# Designing a minibinder against a Rubisco small subunit domain

A phenylalanine sits on a β-strand of this target, with a helix close by. The target is a ribulose bisphosphate carboxylase small subunit domain-containing protein from Chromatiales, and the binder is a 94-residue miniprotein.

Target sequence: MLSQIEYCLQQDCVVCIEHAATMTPRWSPWETWRKPCYYDGDIHRVYSEIDRCRDRHADHYIRLNIEGHSCHSRFSFVVHTPS

Starting binder: MEEVVERLREAFADKGAEVTAEPGGYVLIESEEEGSKITPSLIRRLQDFAKKYARNLIAVQVGNNVYFSLELPFDSVERLIEIARKFFEIIDNN

Co-folded model of the target and the binder:
């Protein structure tokens, strides 16, 4: 997962962190954690924000959305699941 | 419009795909690949595919499963089948 995320971040993309109490394949009530941001490929900044989100919402699912400038595709990774 | 959607459902029934019509002249195709991950190779191929053919393409990885959502502009059923076939070739060969 880390190497896949690092690869995606190399592509000059907007990153958005989201969390939700429940998750289904087709629909979940995702709420945005802070604003979408260009982290300039700095994966450590991305993980620091994921950690902050998890500290506040450890009982939520947390996902990382990565979208390139073209806006034709988006890749999402669930990075935290509640126990 | 309903006929195009039904024809797509029949053509890709073996993929377990869900097909629906969307407002604004789009077709939504959804599928799930078990035992799969979003890899750098898949990202490159899907980005190239989506830039060329798709209004929007979403891939969501949860554990070892990837959910896909592909939104295509309406076209002839033959053209949509051709485009969707390219999409499934990419995700099936990952």

Every structure and outcome here is computed, with nothing measured in the lab.

In the starting model, the binder's third strand pairs with the target's backbone from His72 to Val78. Its second helix rests against the target's Tyr7, Cys8, His72 and Phe75. Each candidate is built on the running best, and its substitutions carry forward only if it is predicted to do better.

## Candidate 1

Problem: Binder Ile43, in the second helix, packs against target Tyr7, Cys8 and Phe75. Binder Gln61, in the third strand, pairs with the target's backbone and touches Phe77. How does Ile43 to Trp with Gln61 to Leu compare with the running best?

Solution: Predicted affinity matches it closely. Trp43 lies against target Ser73, Arg74 and Phe75, while Leu61 keeps its predecessor's contacts and adds Met1. Binder Gln47 gains a hydrogen bond, but Ile38 and Leu46 lose contacts, so gains and losses may cancel.

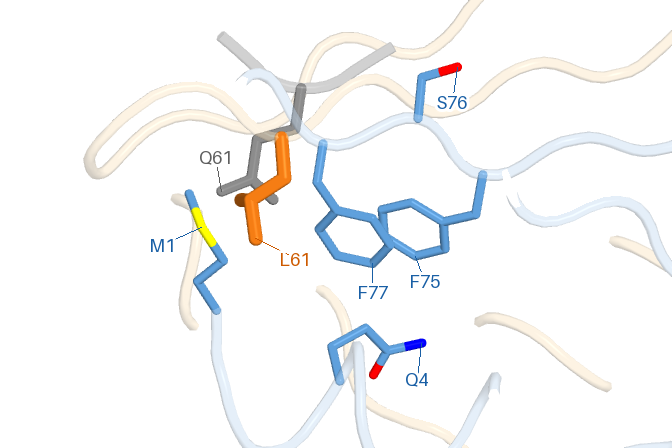
Gln61 to Leu near target Met1, Gln4, Ser76 and Phe77, with the old side chain gray, the new one orange and target residues blue. Throughout, dashed lines are the polar contacts of just the one model drawn; the discussion ignores those that don't recur across predictions.

## Candidate 2

Problem: At the same binder positions, would Ile43 to Thr with Gln61 to Glu strengthen the grip?

Solution: No, predicted binding stays roughly where it was. The smaller Thr43 keeps target Tyr7 and Phe75 but loses Cys8. Glu61 preserves the strand pairing, probably because those hydrogen bonds use only backbone atoms.

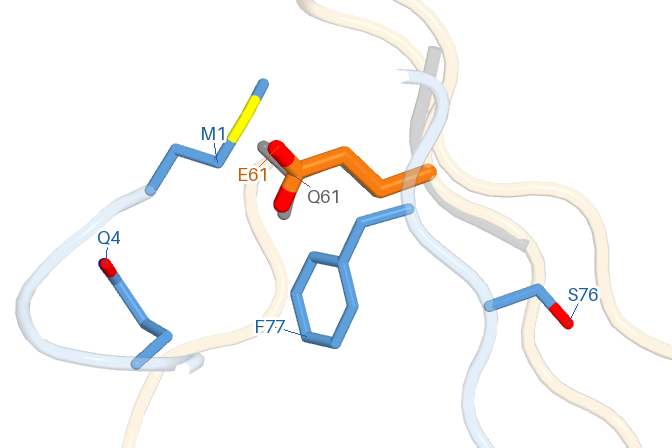
Gln61 to Glu beside target Met1, Gln4, Ser76 and Phe77.

## Candidate 3

Problem: Binder Ile38, in a loop, touches target Phe75 and Phe77 and hydrogen-bonds to Gln4 through its backbone. Binder Tyr67, in the fourth strand, has no consistent target contact. Does Ile38 to Ala with Tyr67 to Val improve, impair or maintain binding?

Solution: The pair is predicted to impair it, and the binder has no reliable placement. Alanine may leave the phenylalanines poorly covered, though losing the tyrosine could also matter.

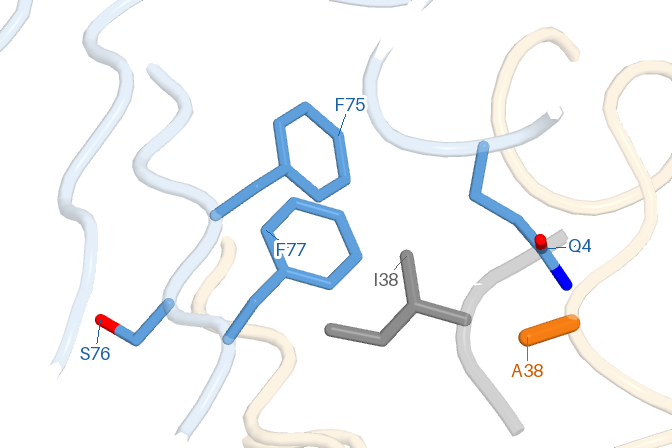
Ile38 to Ala with target Gln4, Phe75, Ser76 and Phe77.

## Candidate 4

Problem: Binder Glu18, in the first strand, makes no lasting contact with the target. Has binding improved with Glu18 to Ala?

Solution: No, predicted binding is on a par. Alanine makes no lasting contact either, so there seems little to lose here.

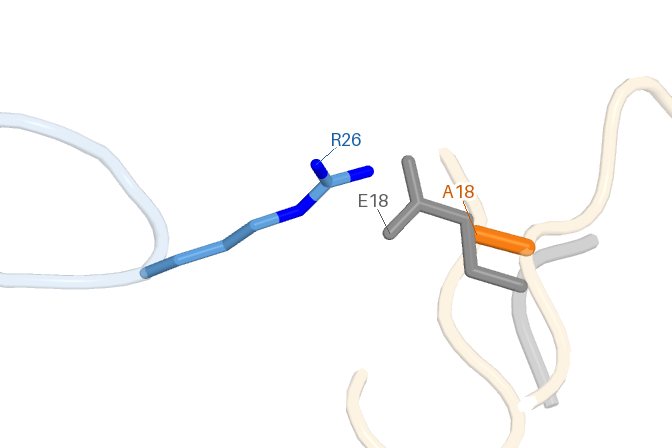
Glu18 to Ala near target Arg26.

## Candidate 5

Problem: Binder Asn56, in the third strand, grazes target His72 and Ser73. How does Asn56 to Thr compare in affinity?

Solution: It is predicted to be about level. Thr56 only brushes His72. Binder Arg55 gains a backbone hydrogen bond to that histidine, apparently without much benefit.

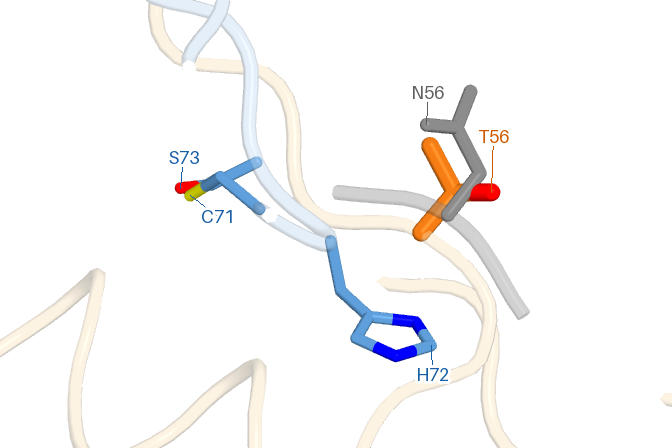
Asn56 to Thr beside target Cys71, His72 and Ser73.

## Candidate 6

Problem: Binder Ile43 lies against target Tyr7, Cys8 and Phe75. Would Ile43 to Leu tighten the hold?

Solution: No, the modelled hold is much the same. Leu43 keeps Cys8 and Phe75 but loses Tyr7, and binder Tyr67 now meets target Pro25. Every residue tried at position 43 touches Phe75, which may explain the tolerance.

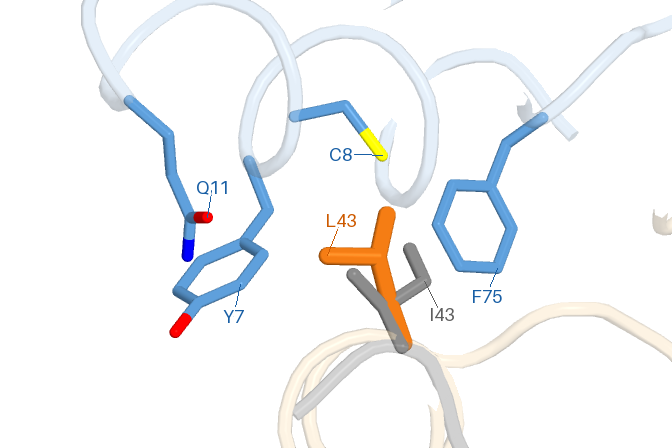
Ile43 to Leu among target Tyr7, Cys8, Gln11 and Phe75.

## Candidate 7

Problem: Binder Gln47, in the second helix, hydrogen-bonds to target Gln11 and rests on Phe75. Is Gln47 to Lys likely to improve, impair or maintain binding?

Solution: It is expected to maintain it. Lysine keeps the Phe75 contact and drops the hydrogen bond, suggesting that this bond contributes little.

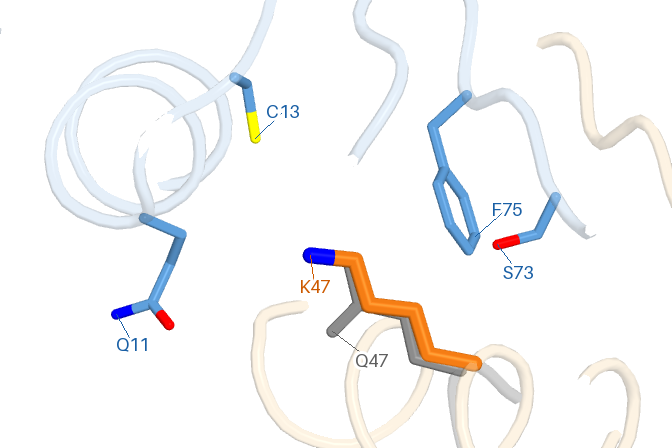
Gln47 to Lys with target Gln11, Cys13, Ser73 and Phe75.

## Candidate 8

Problem: Binder Asn56 has only glancing contact with target His72 and Ser73. Does Asn56 to Ser bind better than the running best?

Solution: No, the two are comparable in prediction. Like threonine, serine just skims His72, so small polar residues seem interchangeable here.

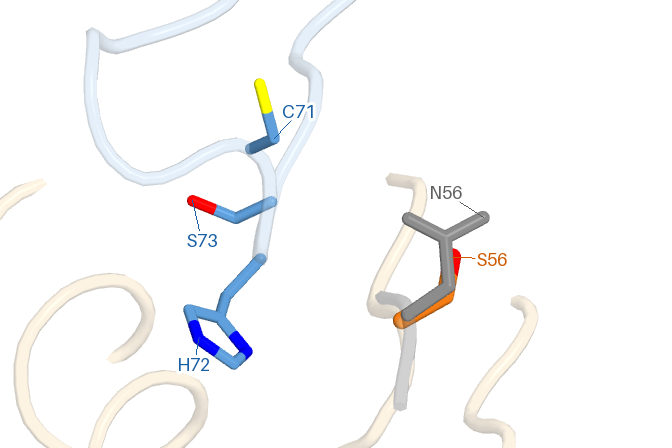
Asn56 to Ser beside target Cys71, His72 and Ser73.

## Candidate 9

Problem: Binder Ala50, in the second helix, sits against target His72, and binder Ile58, in the third strand, grazes Arg74. How does Ala50 to Val with Ile58 to Leu compare?

Solution: Computed affinity stays close to the running best. Val50 still meets His72 and Leu58 packs against Arg74. Binder Ala54 loses its backbone hydrogen bond to His72, perhaps offsetting the extra packing.

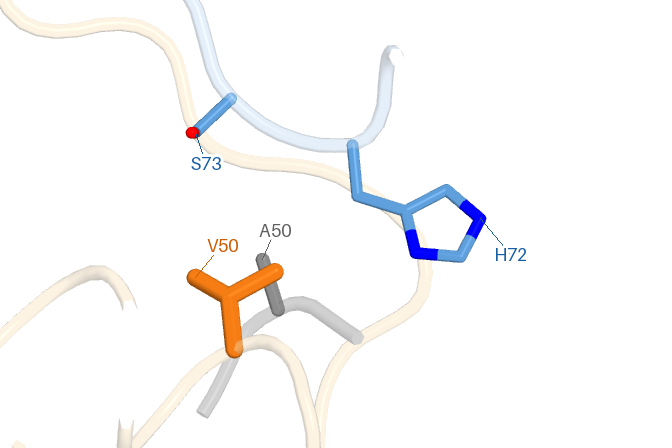
Ala50 to Val beside target His72 and Ser73.

## Candidate 10

Problem: Binder Arg44, in the second helix, brushes target Tyr7. Would Arg44 to Lys strengthen binding?

Solution: No, predicted binding hardly moves. Lysine keeps the charge and the marginal contact, which probably explains it. Binder Tyr67 again settles against target Pro25.

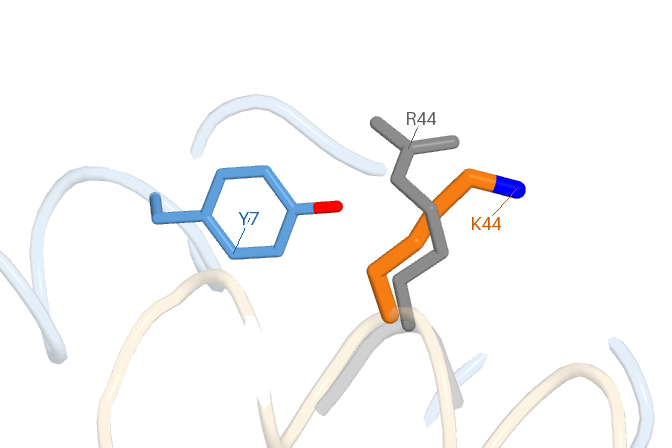
Arg44 to Lys near target Tyr7.

## Candidate 11

Problem: Binder Gln47 contacts target Gln11 and Phe75. Does Gln47 to Arg improve, impair or maintain binding?

Solution: It is predicted to improve it, and Arg47 joins the running best. Arginine packs against target Cys71 as well as Phe75, and binder Ala50 gains a backbone hydrogen bond to His72. Since lysine brought no gain, arginine's reach and flat guanidinium group probably matter more than charge alone.

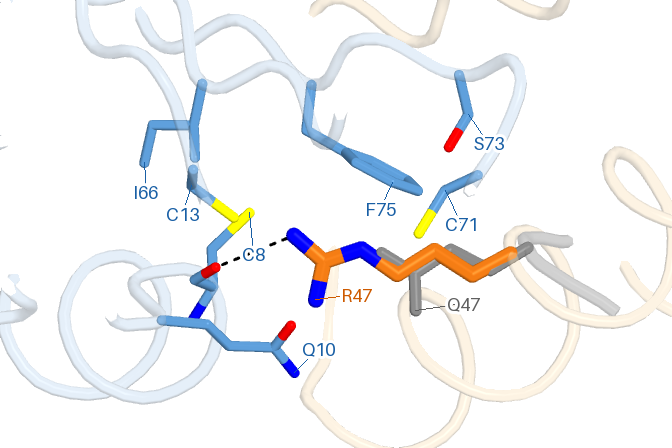
Gln47 to Arg among target residues including Cys8, Cys71, Ser73 and Phe75.

## Candidate 12

Problem: Binder Leu46, in the second helix, touches target Phe75, and binder Tyr67 now rests on Pro25. Has binding improved with Leu46 to Asp and Tyr67 to Gln?

Solution: No, predicted binding declines sharply, and no dependable complex emerges. Burying a carboxylate beside Phe75 is probably costly, but that effect cannot be separated from losing the tyrosine.

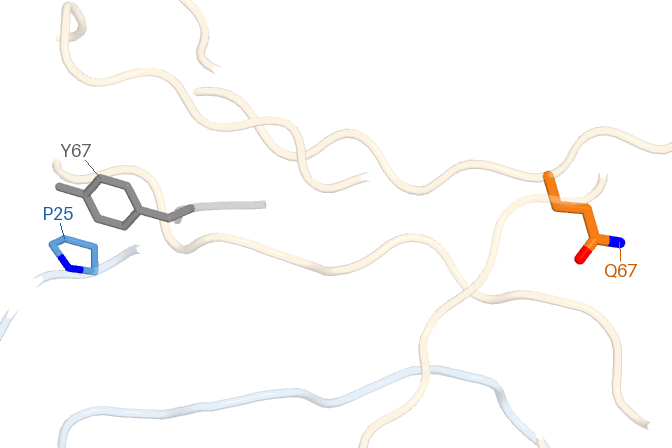
Tyr67 to Gln near target Pro25, with the variant laid onto the earlier design's pose.

## Candidate 13

Problem: Binder Ile38 covers target Phe75 and Phe77. Binder Ala59, in the third strand, pairs with the backbone of Arg74 and Ser76 and touches Phe75. How does Ile38 to Val with Ala59 to Asp compare?

Solution: Its predicted affinity falls far short, and the binder's position is uncertain. Aspartate would push a charge against an aromatic ring, a likely penalty, though the shorter valine may contribute.

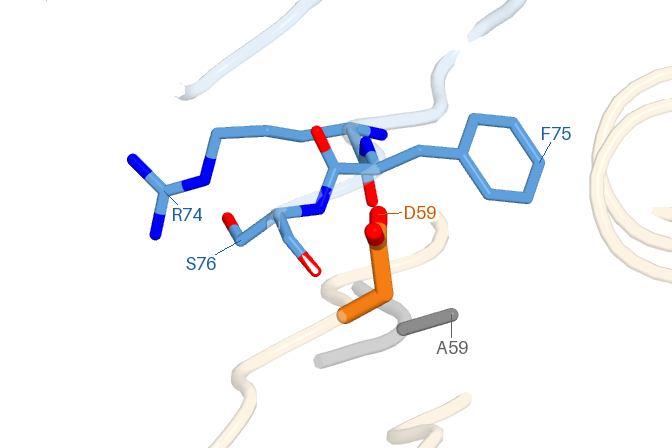
Ala59 to Asp by target Arg74, Phe75 and Ser76, with the variant laid onto the earlier design's pose.

## Candidate 14

Problem: Binder Lys51, in the second helix, skims the target loop of Ser70, Cys71 and His72. Would Lys51 to Pro strengthen the grip?

Solution: Yes, the predicted grip strengthens, and Pro51 is carried forward. Proline packs against Cys71 and binder Arg47 reaches target Cys8, although Ala50 loses its hydrogen bond to His72. Proline often disrupts helices, but near this helix's end its compact ring may fit snugly against the loop.

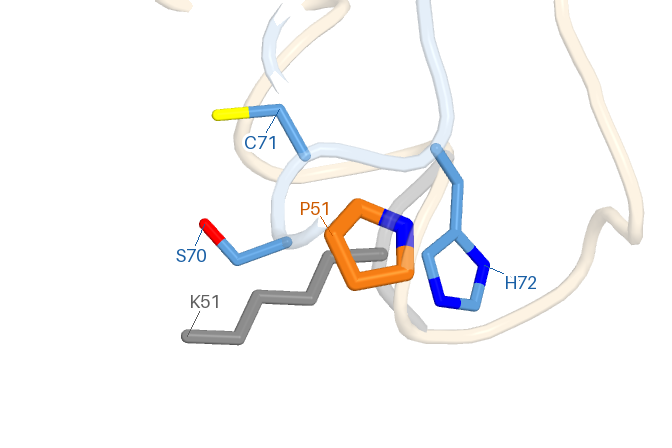
Lys51 to Pro beside target Ser70, Cys71 and His72.

## Candidate 15

Problem: Binder Ala50 lies against target His72. Is Ala50 to Asn likely to improve, impair or maintain binding?

Solution: It is predicted to impair it severely, leaving no trustworthy binding pose. Valine was tolerated in an earlier pair, so asparagine's polarity or weak preference for helices may matter more than its size.

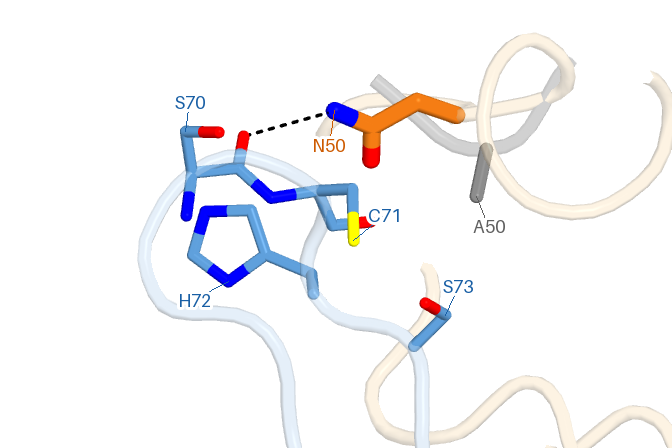
Ala50 to Asn near target Ser70, Cys71, His72 and Ser73.

## Candidate 16

Problem: In the binder's third strand, Ile58 now packs against target Arg74, and Val60 against Ser76. Has binding improved with Ile58 to Thr and Val60 to Leu?

Solution: Yes, predicted binding improves, and both enter the running best. Each keeps the same partner, so the contacts do not explain the gain. Threonine may suit the polar arginine, or leucine may fill more space, but neither is tested alone.

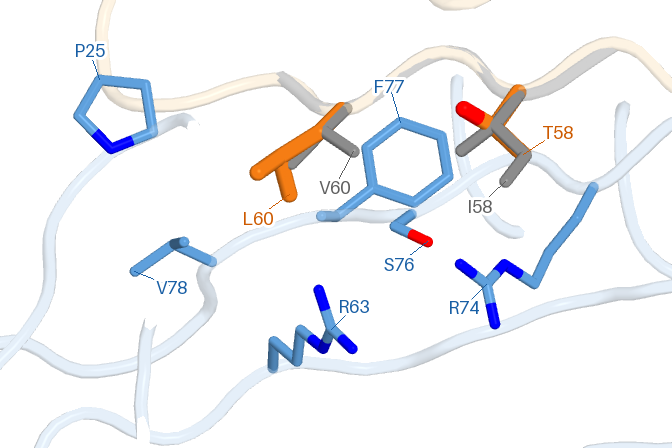
Val60 to Leu and Ile58 to Thr with target residues including Pro25, Arg63, Arg74 and Ser76.

## Candidate 17

Problem: Binder Pro51 rests on target Cys71. How does Pro51 to Ile compare in affinity?

Solution: It falls short in prediction. Isoleucine still touches Cys71, and binder Ala50 regains its hydrogen bond to His72. However, binder Arg47 and Gln61 lose the hydrogen bonds they make in the running best, to target Cys8's backbone and to Gln4 respectively. Proline's shape therefore seems to matter beyond nonpolar contact.

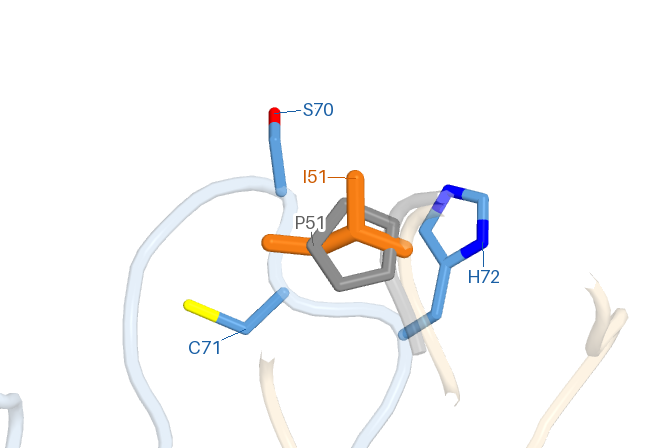
Pro51 to Ile beside target Ser70, Cys71 and His72.

## Candidate 18

Problem: Binder Ala59 sits in the paired strand, against target Phe75. Would Ala59 to Met strengthen the grip?

Solution: No, the predicted grip weakens. Met59 keeps the pairing and adds Phe77, and the binder's helix gains contacts with target Gln4, Tyr7 and Gln11. Yet binder Ile38 loses both phenylalanines, and Arg47 loses its hydrogen bond to Cys8. Methionine probably crowds a space that is already filled.

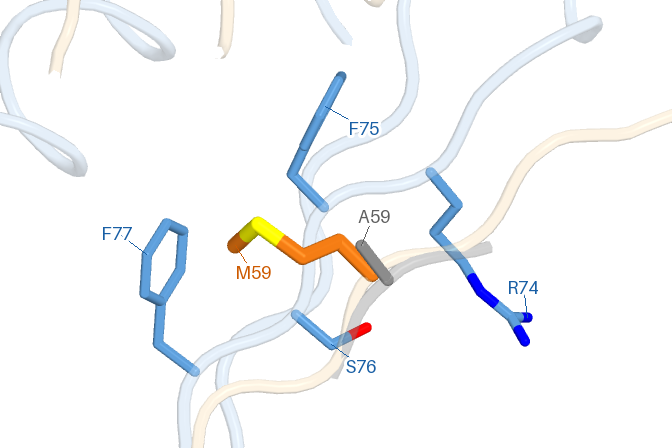
Ala59 to Met among target Arg74, Phe75, Ser76 and Phe77.

## What this target wants

The overall best is candidate 16, carrying Gln47 to Arg, Lys51 to Pro, Ile58 to Thr and Val60 to Leu. It is predicted to bind far better than the start, with a confidently modelled interface.

Final binder: MEEVVERLREAFADKGAEVTAEPGGYVLIESEEEGSKITPSLIRRLRDFAPKYARNLTALQVGNNVYFSLELPFDSVERLIEIARKFFEIIDNN

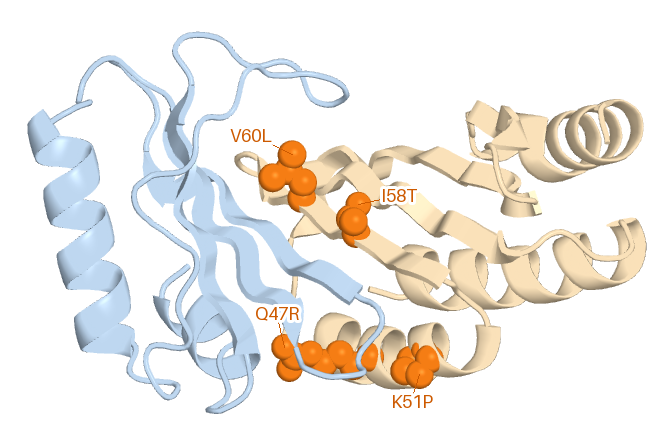
The final complex, with the target pale blue, the binder pale orange and side chains that differ from the start as orange spheres.

The predictions favor a binder strand that pairs with the target's backbone through positions 57, 59 and 61, with Thr58 and Leu60 together facing target Arg74 and Ser76. They also favor nonpolar cover for target Phe75, supplied by binder Ile38, Ile43, Leu46 and a small Ala59. Along the binder's helix, they prefer arginine at 47, reaching target Cys8 and Cys71, a small nonpolar residue at 50 against His72, and proline at 51 against Cys71.

Binder positions 43, 44, 56 and 61 tolerate the substitutions tried. At the edge, binder Tyr67 rests on target Pro25, while binder Glu18 and Glu30 form salt bridges with target Arg26, although Glu18 was dispensable earlier.

The predictions argue against asparagine at binder position 50, isoleucine in place of Pro51 and methionine at 59. On evidence from paired substitutions only, they also discourage shrinking Ile38, replacing Tyr67, or putting aspartate beside target Phe75 at position 46 or 59.